Client: My target is a conserved protein from Methanothermobacter, possibly a single domain of it.

Target sequence: MLSDDKAALYVTGDSLSERALENLMDVIDDRVELEVVNVLEKPWLARERGIIAIPTLERLNPGPERRVIGDLSDADALRRFLGI

Starting minibinder sequence: MKINKEELRKLFIETYKRYKEEIKSIGWMGITPQEEKEVIGRAIPARLWYEYPDFPLEELKKEYKKFLEEIKKMD

Backbone model:
Amino acid sequence: MLSDDKAALYVTGDSLSERALENLMDVIDDRVELEVVNVLEKPWLARERGIIAIPTLERLNPGPERRVIGDLSDADALRRFLGI
Amino acid sequence: MKINKEELRKLFIETYKRYKEEIKSIGWMGITPQEEKEVIGRAIPARLWYEYPDFPLEELKKEYKKFLEEIKKMD
Repeated sequence: MLSDDKAALYVTGDSLSERALENLMDVIDDRVELEVVNVLEKPWLARERGIIAIPTLERLNPGPERRVIGDLSDADALRRFLGI
Repeated sequence: MKINKEELRKLFIETYKRYKEEIKSIGWMGITPQEEKEVIGRAIPARLWYEYPDFPLEELKKEYKKFLEEIKKMD
């Protein structure tokens, strides 16, 4: 498997979250394993992982773990954040 | 554990203020200053729903929307 990067996008069912997901999917390829976490379906994860804003993108691999908040509309910054 | 609407409103305000301070250590991508309150506010119902699962989620969302309108004037 060539995909070794991992990220999580924390969302609700709102339009800003949908925008962030669309922007993220336009940038990533098969190299990034993406988990989309709806925090209304899994509210314990928002508490356990310290999610304090929606949408939040979390880079899980490569380390260190880092987070950014927003609609992810700057594709070049997003690629730099993800290391792709 | 049970919570009424007045207590919920106080908790929204307290949680929002705490999150506003915590968020300063996190990077921002593609968000305007007017959207800042909304991105913080969207996280609050999920965190509070975990603590107060007996409060109906749709009512929590409604009270949260009222709160967002109120905080648009806050710094």

Consultant: All structures and binding outcomes here are computed predictions, not measurements from an assay.

Client: The first candidate changes the binder's isoleucine 26 to valine. Is it expected to bind less well than the starting design?

Consultant: No, comparable binding is predicted, and the edit is not kept. In the binder's loop, Ile26 rests against target Ile52, Arg67, Val68 and Ile69. The shorter valine retains Arg67 and Ile69, which apparently suffices, even though binder Arg47 also loses its contacts with target Ala46 and Ile51.

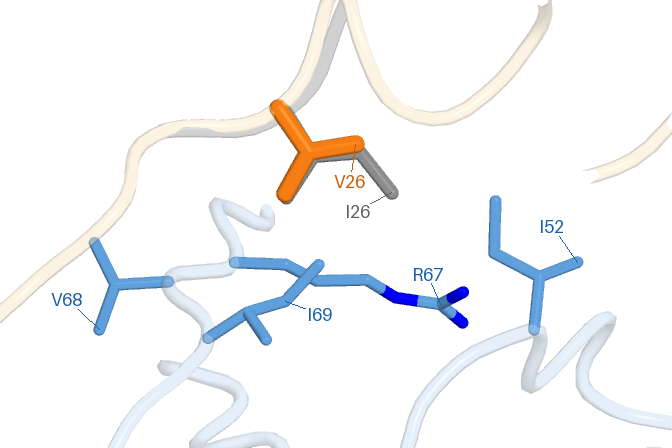
Isoleucine 26 to valine, with the old side chain gray, the new one orange, and target Ile52, Arg67, Val68 and Ile69 blue. Dashes in these pictures mark polar contacts in a single prediction; the discussion ignores those that don't recur across predictions.

Client: Does arginine 42 to lysine improve or worsen predicted binding?

Consultant: Neither; it looks neutral in the predictions, so arginine stays. From the binder's second helix, either residue forms a salt bridge with target Asp14 and touches target Ile54. Lysine gives up target Leu16, but the preserved positive charge may matter more.

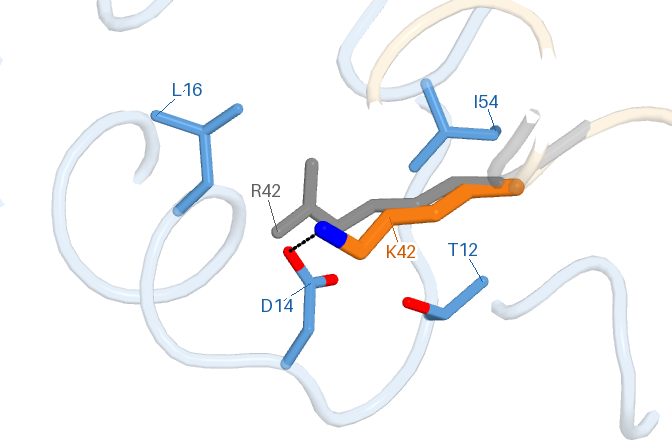
Arginine 42 to lysine, beside target Thr12, Asp14, Leu16 and Ile54.

Client: Is glycine 27 to proline worth synthesizing for tighter predicted binding?

Consultant: Likely yes. It is predicted to bind better and becomes the best design so far. This loop position keeps its backbone hydrogen bond to target Ile69, while binder Arg42 loses touch with target Leu16. The contacts don't explain the gain; replacing flexible glycine may steady the loop against the target's strand.

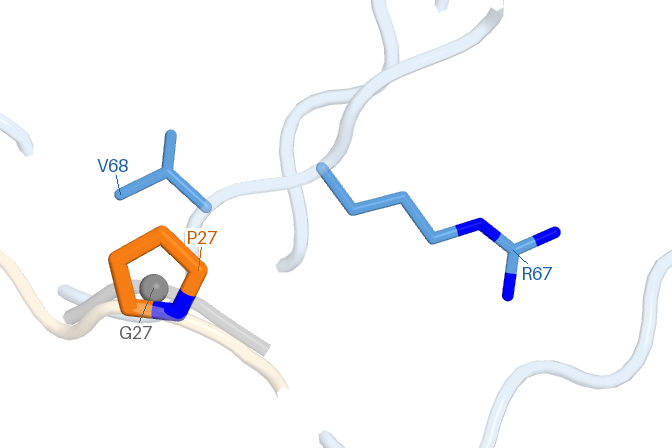
Glycine 27 to proline, near target Arg67 and Val68.

Client: Is glutamate 22 to tryptophan expected to give a poorer binder than the best design so far?

Consultant: Yes, a poorer one is predicted, so glutamate stays. In the binder's first helix, Glu22 only grazes target Ile52, whereas tryptophan lies against it. Added contact cannot account for the decline, though a bulky ring may be badly suited to a partly exposed site.

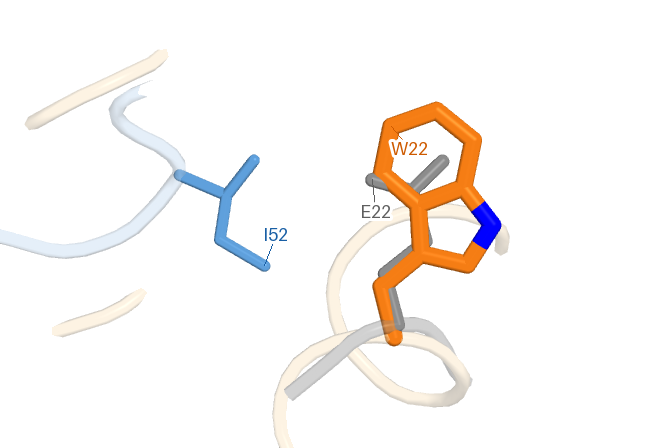
Glutamate 22 to tryptophan, next to target Ile52.

Client: Is the candidate with methionine 29 to phenylalanine expected to bind less well?

Consultant: Yes, it is predicted to bind more weakly, and the edit is dropped. The binder's loop residue Met29 nestles among target Val68, Leu72, Asp74, Ala77 and Leu78, with backbone hydrogen bonds to target Ile69, Asp71 and Leu72. Phenylalanine loses the Asp74 and Leu78 contacts and the bonds to Asp71 and Leu72. A rigid ring probably cannot settle where the flexible chain does.

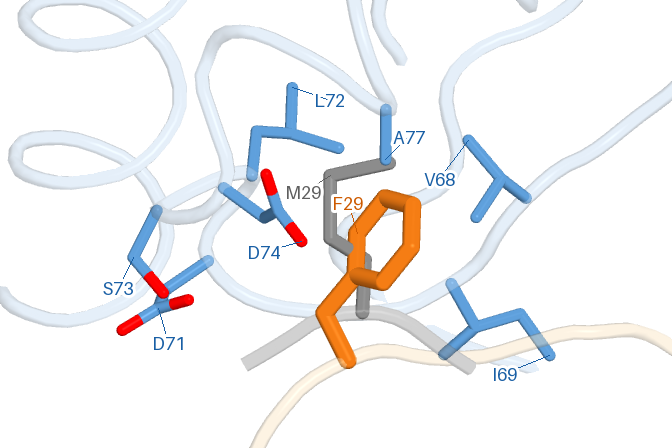
Methionine 29 to phenylalanine, among target Val68, Ile69, Asp71, Leu72, Asp74 and Ala77.

Client: Can you tell me whether proline 45 to phenylalanine improves or worsens predicted binding?

Consultant: It improves predicted binding greatly, making this the best design so far. Proline, in the binder's second helix, hardly reaches target Leu40, while phenylalanine packs against it. Binder Val39 and Arg42 gain contacts with target Ile54, although binder Ala46 and Tyr50 lose target Val39 and Arg47, respectively. Proline disrupts helical hydrogen bonding, so much of the benefit may come from simply removing it.

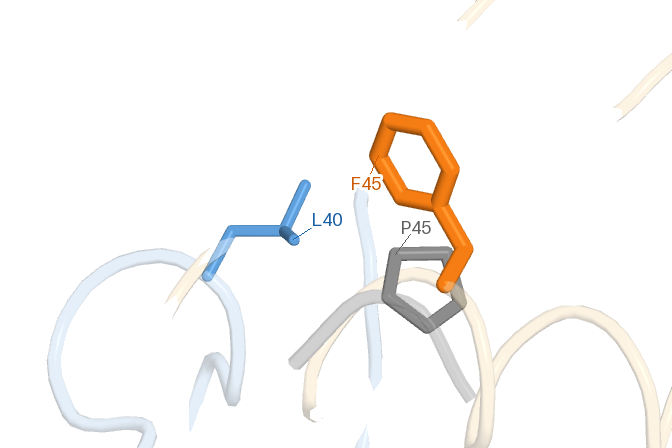
Proline 45 to phenylalanine, beside target Leu40.

Client: If I want tighter predicted binding, is tryptophan 28 to lysine worth making?

Consultant: Likely yes; better binding is predicted, and the edit is carried forward. Tryptophan in the binder's loop leans on target Ile69, whereas lysine only brushes target Val68 and Ile69. Reduced contact doesn't explain an improvement, but a charged side chain may be more comfortable if this position faces water.

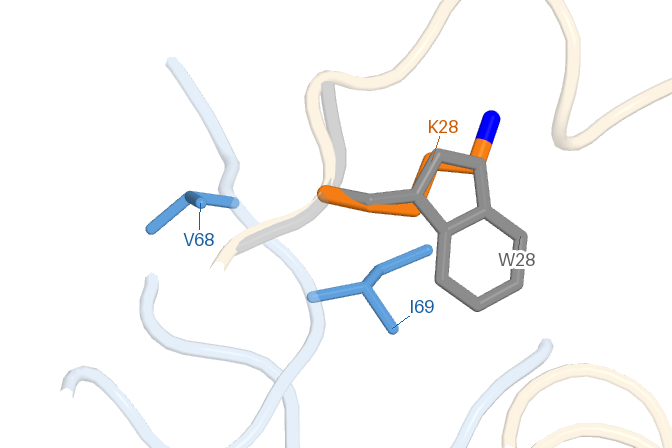
Tryptophan 28 to lysine, near target Val68 and Ile69.

Client: Is the candidate with alanine 43 to phenylalanine expected to be a poorer binder?

Consultant: Yes, it is predicted to be far poorer, so alanine stays. Ala43, on the binder's second helix, sits against target Ile52 and Ala53. Phenylalanine also reaches target Val39, Ile51 and Ile54, but binder Ile23 comes away from target Ile52. The ring probably wedges into a space where the two proteins need to sit close.

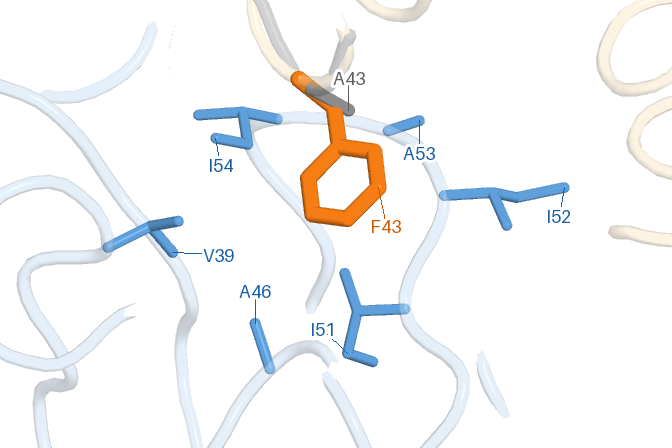
Alanine 43 to phenylalanine, among target Val39, Ala46 and Ile51 through Ile54.

Client: Take isoleucine 23 to alanine, valine 39 to serine and tyrosine 50 to leucine together. Would that candidate be expected to bind less well?

Consultant: No, it is predicted to bind better, and it becomes the best design so far. In the binder's first helix, Ala23 largely withdraws from target Ile52 and Ile69. In the second, Ser39 gives up valine's packing but keeps the backbone hydrogen bond to target Ile54 and adds one from its hydroxyl to that residue's backbone. Binder Leu50 covers target Pro43, Trp44 and Arg47, as tyrosine does. The new bond may help, but no single edit can take the credit.

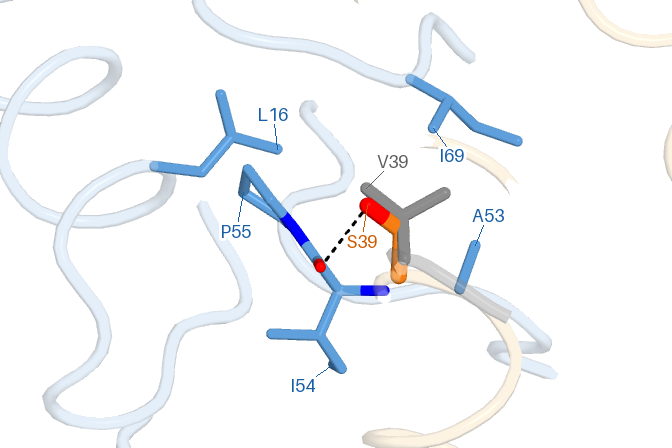
Valine 39 to serine, beside target Leu16, Ala53, Ile54, Pro55 and Ile69.

Client: Does combining isoleucine 26 to threonine, arginine 47 to valine and leucine 50 to tyrosine improve or worsen predicted binding?

Consultant: Neither, by the predictions, so none is kept. Binder Thr26 holds target Arg67 and Ile69 but loses Ile52 and Val68. Binder Val47, in the second helix, removes a positive charge close to the target's own Arg47 and touches target Ala46. Binder Tyr50 has the same partners as leucine. Gains and losses may cancel, or each may be small.

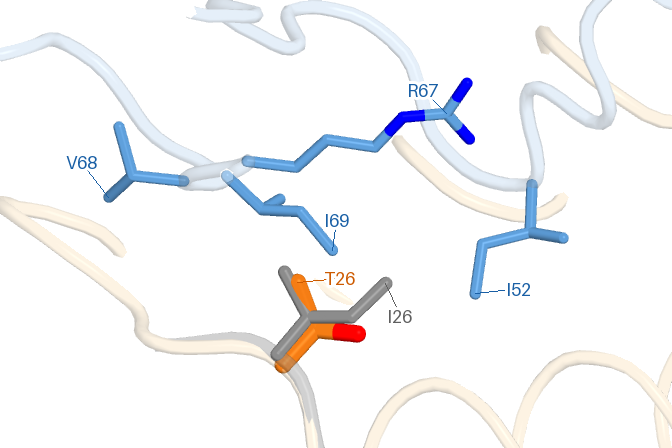
Isoleucine 26 to threonine, against target Ile52, Arg67, Val68 and Ile69.

Client: Is a candidate with methionine 29 to isoleucine, glutamate 35 to leucine and alanine 43 to valine worth synthesizing?

Consultant: No, it is predicted to bind far worse and is set aside. Binder Ile29 preserves the backbone hydrogen bonds but no longer reaches target Leu78. Binder Leu35, in the second helix, forfeits the salt bridge to target Arg19 and most contact with target Leu16. Binder Val43 adds bulk beside target Ile52 and Ala53 and extends to Ile54. Any of these could contribute.

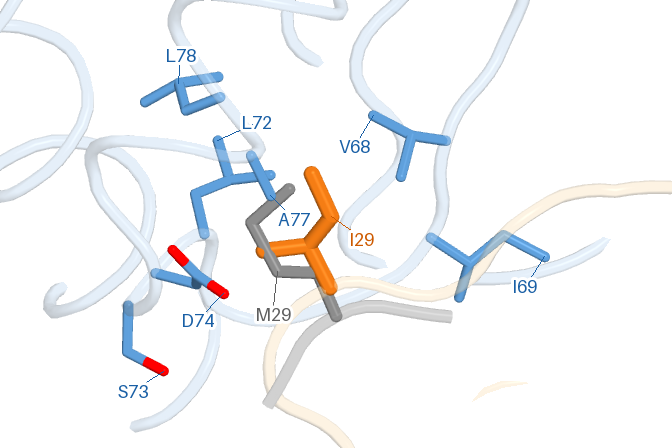
Methionine 29 to isoleucine, among target Val68, Leu72, Asp74, Ala77 and Leu78.

Client: Is tyrosine 19 to asparagine expected to make a poorer binder?

Consultant: No, an equivalent one is predicted, and tyrosine stays. Both residues touch target Ile52 from the binder's first helix, which suggests the aromatic ring is dispensable.

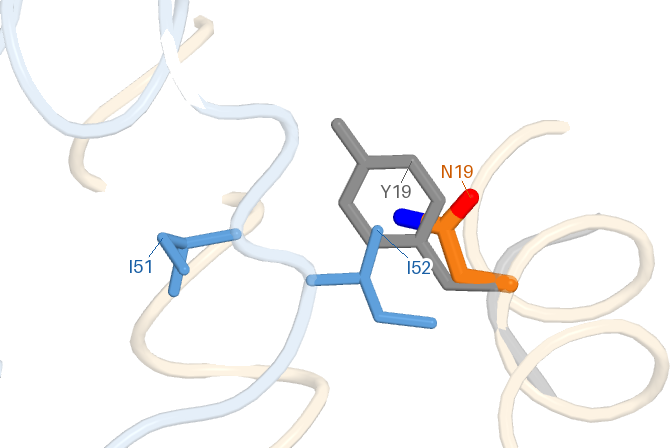
Tyrosine 19 to asparagine, near target Ile51 and Ile52.

Client: Would alanine 43 to phenylalanine be expected to weaken binding, now that the binder carries Ala23, Ser39 and Leu50?

Consultant: Yes, predicted binding is far weaker, so alanine remains. Beyond alanine's partners, the ring meets target Val39, Ala46, Ile51 and Ile54. Meanwhile binder Glu35, Phe45 and Leu50 lose target Leu16, Leu40 and Trp44, respectively. Losses spread along the second helix suggest that it is pushed out of place.

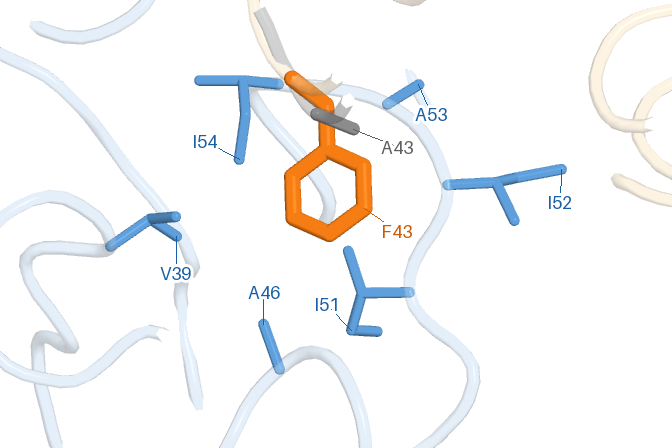
Alanine 43 to phenylalanine, beside target Val39, Ala46 and Ile51 through Ile54.

Client: Do proline 27 to glutamate, serine 39 to valine and alanine 43 to phenylalanine together improve or worsen predicted binding?

Consultant: They worsen predicted binding greatly, and none is kept. Binder Glu27 retains its backbone bond and gains a salt bridge to target Arg66 and contact with target Val68. Binder Val39 loses the hydrogen bonds to target Ile54, and binder Phe43 presses into the same patch as before. Phenylalanine is the likeliest cause, given its effect alone, though the others may contribute.

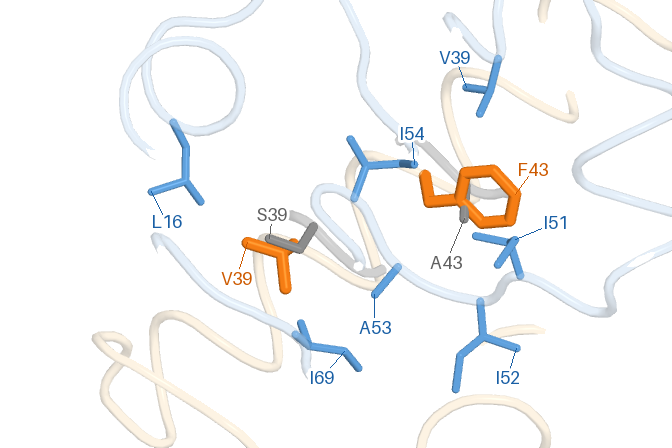
Alanine 43 to phenylalanine and serine 39 to valine, with target Leu16, Val39, Ile51 through Ile54 and Ile69.

Client: Is phenylalanine 45 to leucine worth making for tighter predicted binding?

Consultant: Probably not; predicted binding is about the same, so phenylalanine stays. Leucine loses target Leu40 and finds no lasting partner, while binder Arg42 and Ala46 pick up target Thr12 and Val39, respectively. This supports the idea that a helix-friendly residue matters more here than the Leu40 contact.

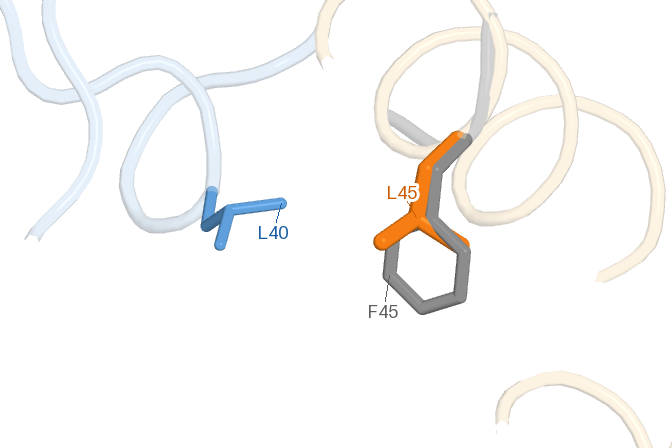
Phenylalanine 45 to leucine, near target Leu40.

Client: Is the candidate with proline 27 to threonine expected to be a poorer binder?

Consultant: No, it is predicted to be equivalent, and proline stays. Threonine keeps the backbone bond to target Ile69 and touches target Val68, while binder Gly30 gains a backbone bond to target Asp71. Threonine also restricts the backbone more than glycine does, which may be why it can stand in for proline.

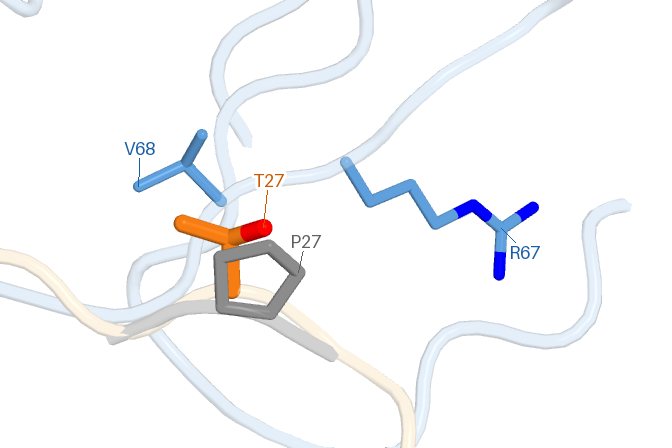
Proline 27 to threonine, beside target Arg67 and Val68.

Client: Which design ranks best overall?

Consultant: The one combining isoleucine 23 to alanine, glycine 27 to proline, tryptophan 28 to lysine, valine 39 to serine, proline 45 to phenylalanine and tyrosine 50 to leucine. It is predicted to bind far better than the start, and its interface is modelled with confidence.

Its sequence is: MKINKEELRKLFIETYKRYKEEAKSIPKMGITPQEEKESIGRAIFARLWLEYPDFPLEELKKEYKKFLEEIKKMD

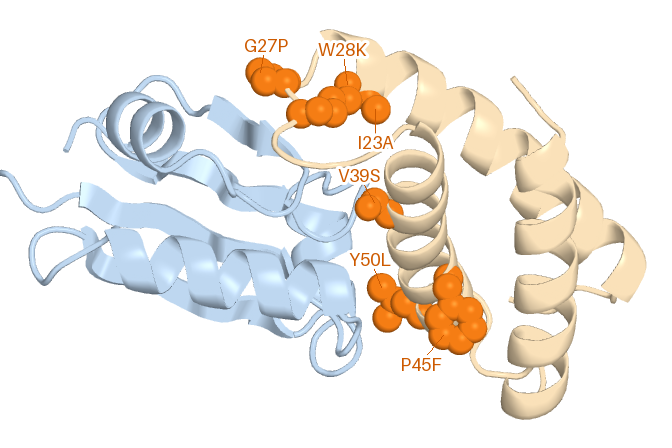
The whole final complex, with the target pale blue, the binder pale orange, and side chains that differ from the start as orange spheres.

Client: What does this target want from a binder?

Consultant: The predictions favor a loop that pairs its backbone with target Ile69, Asp71 and Leu72, with a flexible methionine at binder position 29 reaching target Leu78. In that loop, they prefer proline or threonine to glycine at 27, and lysine to tryptophan at 28.

Along the binder's second helix, they favor a small alanine at 43 against target Ile52 and Ala53, and a helix-friendly phenylalanine or leucine at 45. Arginine or lysine at 42 pairs with target Asp14. The best design also has Ser39 bonding to target Ile54 and Glu35 pairing with target Arg19, though neither contribution is isolated.

They argue against phenylalanine at binder position 43 above all, and against proline at 45, phenylalanine at 29 and tryptophan at 22. A close backbone fit appears to count for more than extra contact from bulky side chains.